User: The target is a CBS domain-containing protein from Magnetospirillum: MTVRSVLDAKTKGTGEVVSIRPDALVTEAAQLLARHRIGAVPVIEAGHLVGILSERDIVRALAHSPESLGKTRVRALMTPEVFVARETDALDAVLELMSTKRIRHLPVVDRDGVVIGIVTLGDVAWARERELES

The starting design is a 91-residue minibinder: SDDDDDEDLEEDLRRLRRLFKEALDIAGDLMSDQGSIALALLFLQDPDEIEKNFEATIDDITSDWDEETARKFRKAMRKILKLHVKVMRRR

In silico complex, binder last:
């Protein structure tokens, strides 16, 4: 079983990737995360993955600089050095990567480096568990 | 605003940061991802909207928490509300 199968189960084949640009306001990011009920969003600029922004990044910023959060751009809070998975990666390899690097959200790219989705540690762990049961 | 206001503002900001840390420590592992997002969205609103939406938002965040922890969290968040609105209206 591969990362591709986890993504297909999540998206139901819609194909559209939820993302945000780095110059967007953090308010826009928080609204996007809430609307889609997701904990992180890939940051994309001109078609390229430039970072990832999570709810934890936003809450940490709220706690540190509550007065300025409304003026803060995604670029200021995002994690710019992002590990990725490929759609063909085996679940056990991805689970190992996420566990050892303490990654909760992992962007998935195709062979051209285009972001095609995001998986969570929970998604991968659950799918891996079902694979072992078969 | 003048020079005296700047010193008061910096003290209020330091207190606000401390209060947020305390409130999040109270919540601990009970705070879900969506709860964290809701909290952030609450305080990103204009002061009048924050005050209007505060209690309902805290109700939603704490709806499945034990009563004692929910009460402690709400009390901490009320202190934050008053100080945050004061800071936002100053500027």
């Amino acid at each position: 079983m591969t990362v591709r199968s986890v993504l297909d189960a999540k998206t139901k084949g819609t194909g559209e990737v939820v993302s945000i640009r780095p110059d967007a306001l953090v308010t826009e990011a928080a609204q996007l995360l809430a609307r889609h009920r997701i904990g992180a969003v890939p940051v994309i600029e001109a078609g390229h993955l430039v970072g990832i922004l999570s709810e934890r990044d936003i809450v940490r910023a709220l706690a540190h600089s509550p007065e300025s959060l409304g003026k803060t751009r995604v670029r200021a809070l995002m994690t710019p050095e992002v590990f990725v998975a490929r759609e063909t990666d085996a679940l056990d390899a991805v689970l190992e990567l996420m566990s050892t690097k303490r990654i909760r959200h992992l962007p998935v790219v195709d062979r051209d480096g285009v972001v095609i989705g995001i998986v969570t540690l929970g998604d991968v762990a659950w799918a891996r568990e079902r694979e072992l049961e078969s | 605003s003048d020079d005296d206001d700047d010193e008061d503002l910096e003290e209020d900001l330091r207190r606000l940061r401390r209060l947020f840390k305390e409130a999040l420590d109270i919540a601990g592992d009970l705070m879900s991802d969506q709860g964290s997002i809701a909290l952030a969205l609450l305080f990103l609103q204009d002061p009048d909207e924050i005050e209007k939406n505060f209690e309902a938002t805290i109700d939603d965040i704490t709806s499945d928490w034990d009563e004692e922890t929910a009460r402690k969290f709400r009390k901490a968040m009320r202190k934050i509300l008053k100080l945050h609105v004061k800071v936002m209206r100053r500027r």

How does it sit on the target?

Model: Mainly through two helices. On binder helix 1, L13, L16, R17, F20 and L24 meet the target between V59 and E67. On helix 2, D33, Q34 and S36 form a polar patch by target E55, R104 and R37, while binder I37, L41, F43 and L44 cover a largely nonpolar surface. All structures and binding effects here come from computer modelling of the interface, not from measurement.

User: After the binder mutation F20V, does binding to the target go down?

Model: Yes, it is predicted to go down. Binder F20 rests against target L62 and A63, whereas the smaller valine meets target V59 instead. Contacts also shift elsewhere, with binder L13 leaving target E67 and binder G28 gaining a backbone hydrogen bond to target R56. The ring may help seat the helix. The starting design remains the parent sequence, the best so far and the basis for each comparison.

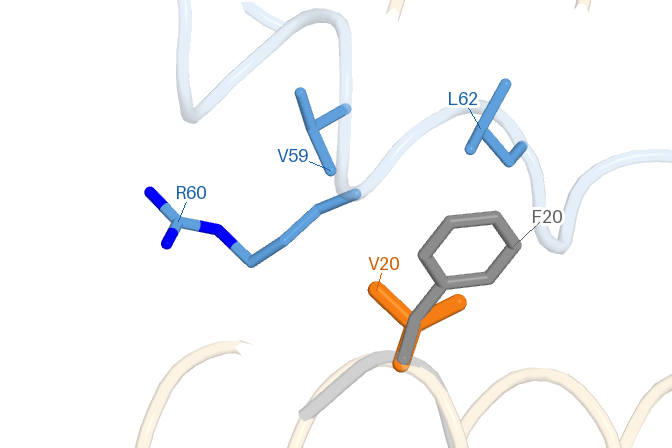
F20V near target V59, R60 and L62, with the old binder laid onto the new pose, the old side chain gray, the new one orange and target residues blue. Throughout, dashed lines are the polar contacts of just the one model drawn; the description keeps to bonds found in a majority of the models.

User: After F20D, how well does this binder bind?

Model: Probably far less well than before. The prediction finds no reliable placement for it. Burying a charge where the ring meets target L62 and A63 is likely costly, and F20 stays.

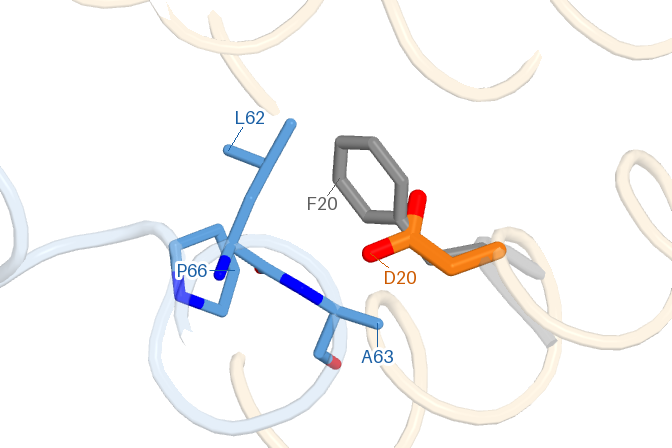
F20D laid onto the earlier design's pose, near target L62, A63 and P66.

User: Summarise the binding consequence of the Q34W variant.

Model: Greatly reduced binding is predicted. Binder Q34 lies against R37 in a target loop, but with tryptophan the docking becomes uncertain. The bulky ring may not fit this polar spot, so Q34 is kept.

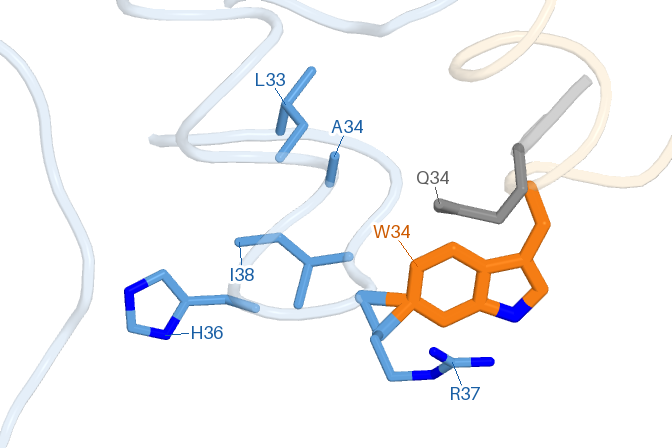
Q34W with target L33, A34, H36, R37 and I38.

User: Is F20L harmful or helpful to the complex?

Model: Harmful, by prediction. Leucine keeps the contact with target A63 but loses L62. Hydrophobicity alone seems insufficient without the ring's reach and broad face. The parent sequence is unchanged.

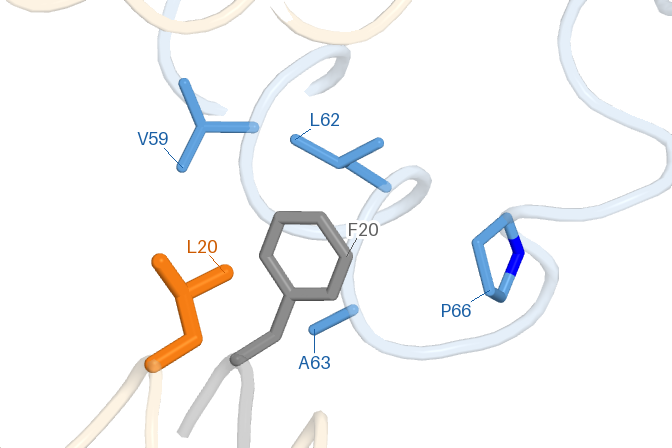
F20L with target V59, L62, A63 and P66.

User: After R17I, does binding go down?

Model: Yes, it is expected to fall sharply. Binder R17 lies against target H64 and hydrogen-bonds to its backbone, while the variant has no dependable bound arrangement. Isoleucine is shorter and its side chain cannot donate a hydrogen bond, which may explain the loss. R17 stays.

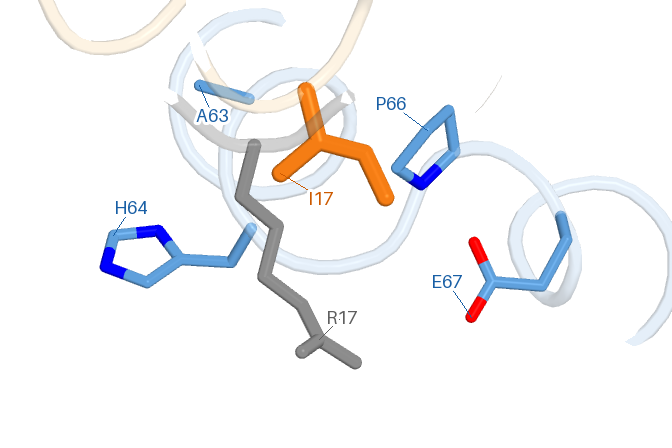
R17I with target A63, H64, P66 and E67.

User: How well does the binder bind after L13I?

Model: Better than before, the prediction suggests. Both side chains touch target E67 from helix 1, so the contacts do not explain the gain. L13I joins the parent sequence.

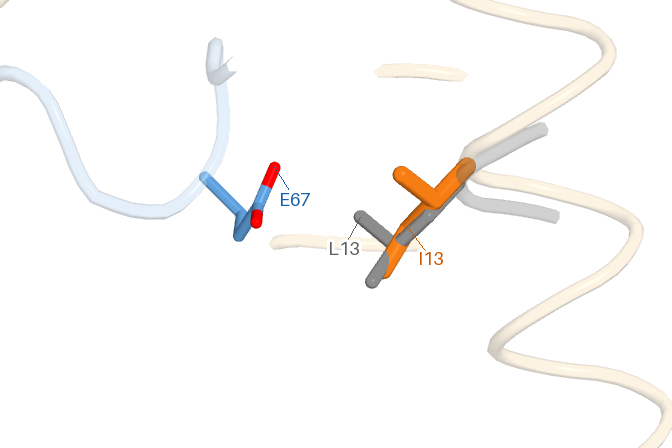
L13I beside target E67.

User: Summarise what A38K does to binding.

Model: Reduced binding is predicted. Neither alanine nor lysine makes a lasting target contact from this helix 2 position, leaving the cause unclear. A38 is retained.

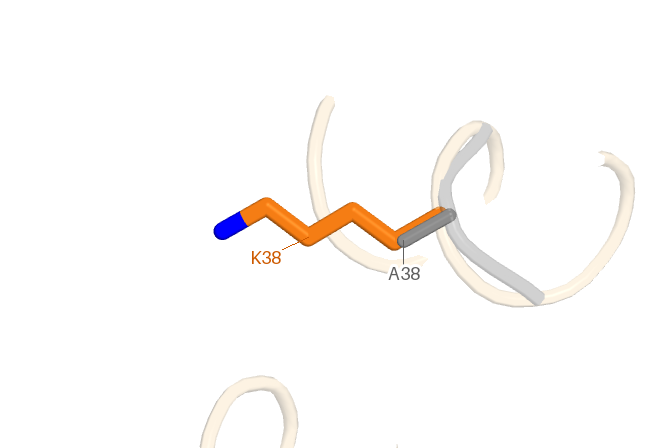
A38K, with no target residue close enough to be drawn.

User: Is F20W harmful or helpful?

Model: Neither; it is modelled as roughly neutral. In the current parent sequence, F20 touches target L62, A63 and P66. Tryptophan loses P66 but holds L62 and A63, suggesting that either aromatic ring can cover them. With no clear gain, F20 remains.

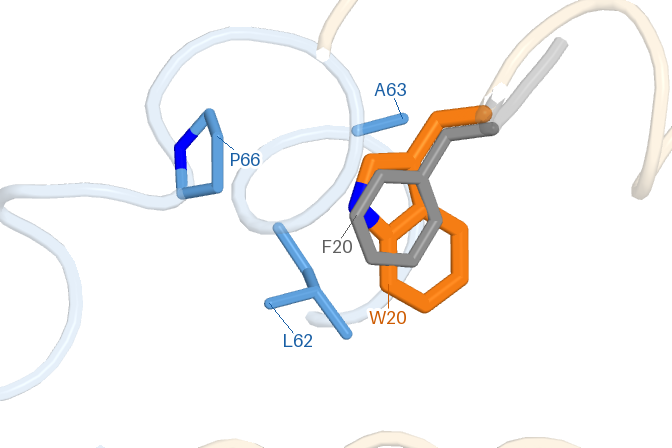
F20W with target L62, A63 and P66.

User: After D33E, does binding go down?

Model: No, it is predicted to go up instead. Both acids sit against target E55, close to its like charge. Binder D33 has a salt bridge to target R104 in the starting model but lacks it in the current parent sequence, and E33 makes that bridge. Its extra methylene probably eases the reach. D33E is carried forward.

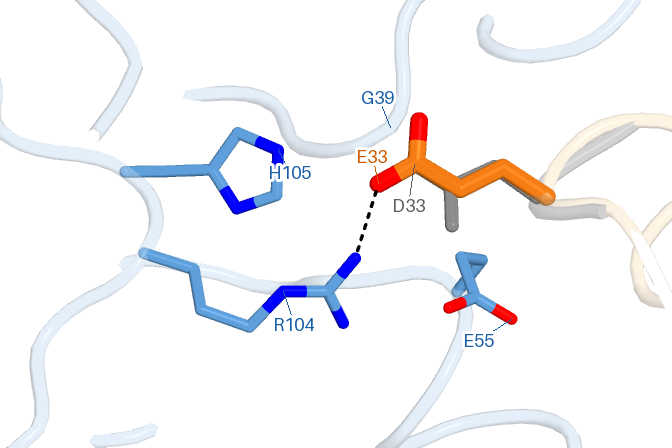
D33E with target G39, E55, R104 and H105.

User: After F20G, how well does it bind?

Model: Far less well, according to the prediction. Glycine gives up the contacts with target L62, A63 and P66. Binder L24, S36 and M88 also lose their respective target partners V59, E55 and E67, so the ring appears to steady the wider interface. F20 is kept.

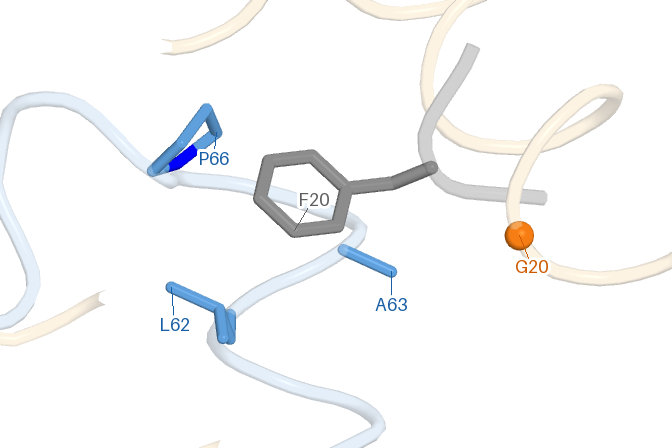
F20G with target L62, A63 and P66.

User: What is the binding consequence of S36G?

Model: Enhanced binding is predicted. Binder S36 hydrogen-bonds to target E55, while glycine only grazes target E55 and V59. Perhaps that bond does not repay the cost of stripping water from the polar groups, or removing the side chain relieves crowding. S36G enters the parent sequence.

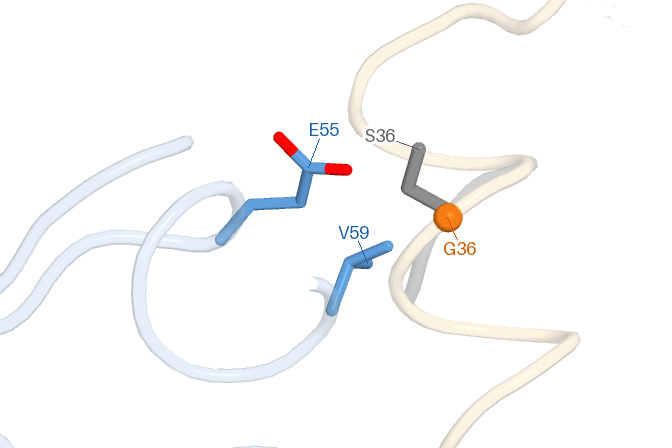
S36G with target E55 and V59.

User: Is I13L harmful or helpful to the complex?

Model: Neither; computed binding is about the same. The restored leucine still touches target E67. Elsewhere, binder E33 gains target G39, binder M88 loses target E67, and binder R91 no longer sits near the like charge of target K71. Isoleucine's earlier advantage may depend on the surrounding sequence, but I13 stays.

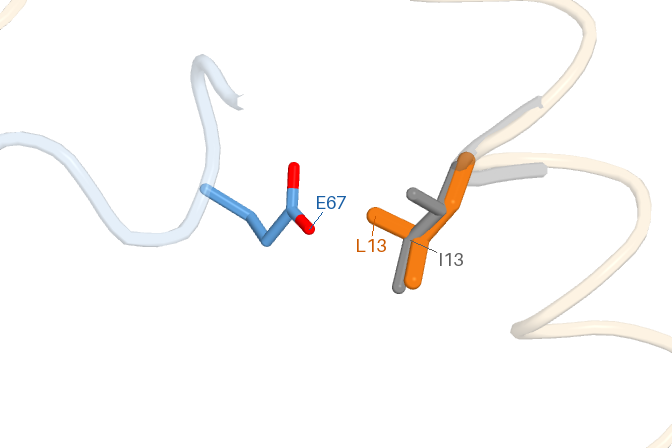
I13L beside target E67.

User: After R17W, does binding go down?

Model: Yes, modelled binding goes down. Binder R17 now also touches target P66 and forms a salt bridge with target E67. Tryptophan keeps P66 and the hydrogen bond to the H64 backbone, but no longer packs against H64 and offers E67 only a hydrogen bond. Arginine's charge and flexible reach seem to matter, and it is retained.

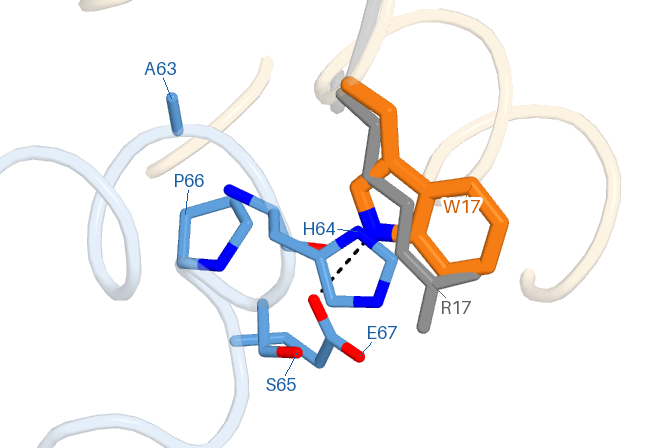
R17W with target A63, H64, S65, P66 and E67.

User: How well does the binder bind with L44W?

Model: Probably less well than before. Binder L44, on helix 2, nestles against target T27 and L69. Tryptophan keeps both and adds G70, but binder L41 loses target Q31 and binder M88 loses target E67. The large ring may nudge other parts of the interface apart. L44 stays.

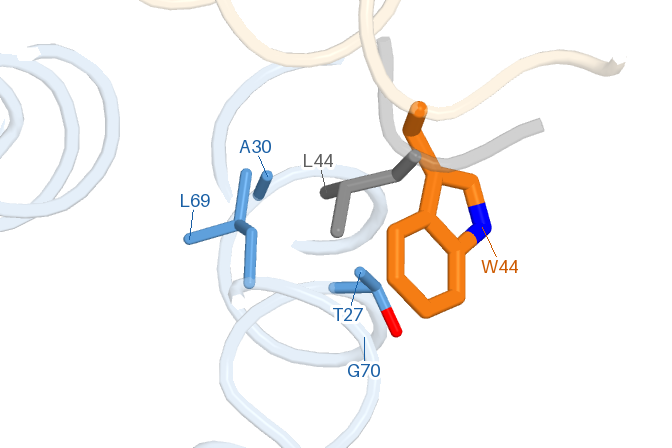
L44W with target T27, A30, L69 and G70.

User: Summarise the binding consequence of Q34I.

Model: Reduced binding is expected. In this parent sequence, Q34 both touches target R37 and hydrogen-bonds to the backbone of target I38. Isoleucine holds neither, and binder I37 loses target A30. Together with Q34W, this suggests that the loop suits a slender polar side chain. Q34 remains.

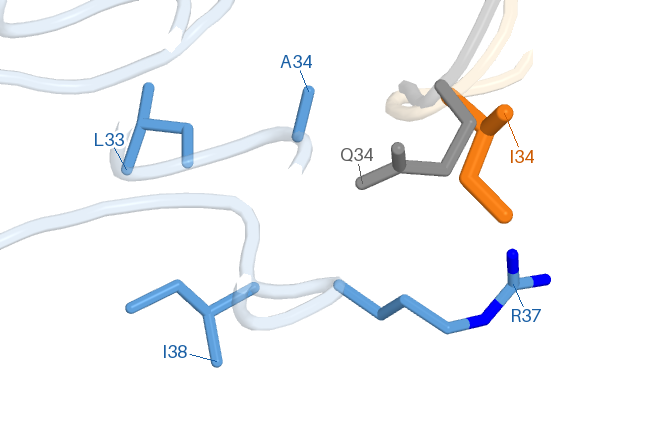
Q34I with target L33, A34, R37 and I38.

User: Is L44M harmful or helpful?

Model: Neither; the prediction is roughly neutral. Methionine keeps target T27 and L69 and also reaches V26 and G70. Its flexible chain probably fits more easily than tryptophan, but the added contacts bring no clear benefit, so L44 is kept.

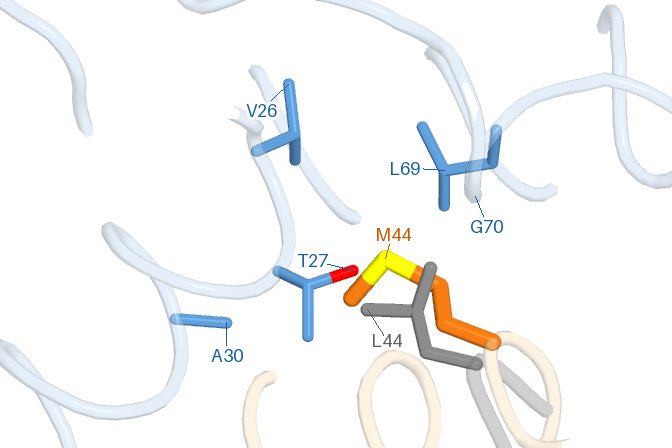
L44M with target V26, T27, A30, L69 and G70.

User: Which design comes out best overall?

Model: The one carrying L13I, D33E and S36G. It is predicted to bind far better than the start, with a confidently modelled interface.

Its sequence is: SDDDDDEDLEEDIRRLRRLFKEALDIAGDLMSEQGGIALALLFLQDPDEIEKNFEATIDDITSDWDEETARKFRKAMRKILKLHVKVMRRR

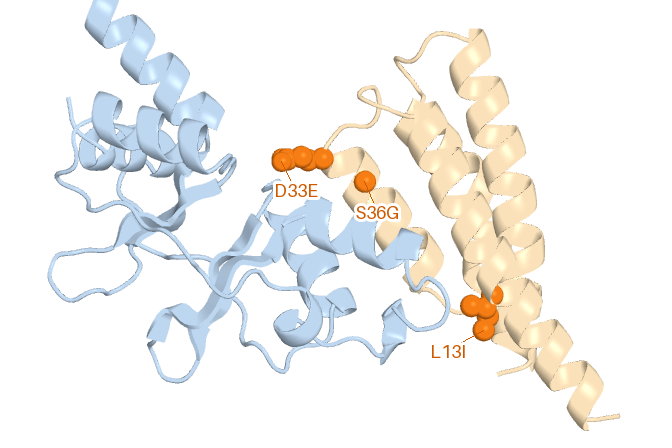
The whole final complex, with the target pale blue, the binder pale orange and the side chains that differ from the start as orange spheres.

User: What does this target want from a binder?

Model: On binder helix 1, the predictions favor an aromatic ring at position 20 to cover target L62 and A63, and arginine at 17 to reach the target's H64 backbone and E67. Isoleucine suits binder position 13, although leucine does about as well in the final background.

On helix 2, they favor glutamate at 33 to pair with target R104, glutamine at 34 for the target's R37 and I38 loop, glycine at 36, and leucine or methionine at 44 against target T27 and L69. Binder L16, L24, I37, L41 and F43 supply further nonpolar packing, though no variant tests them.

The predictions argue against small, aliphatic or acidic residues at binder position 20, isoleucine or tryptophan at 17 and 34, tryptophan at 44, and lysine at 38. Overall they appear to favor fit over added contact, since a larger side chain can touch more of the target without helping, and giving up a hydrogen bond can improve predicted binding.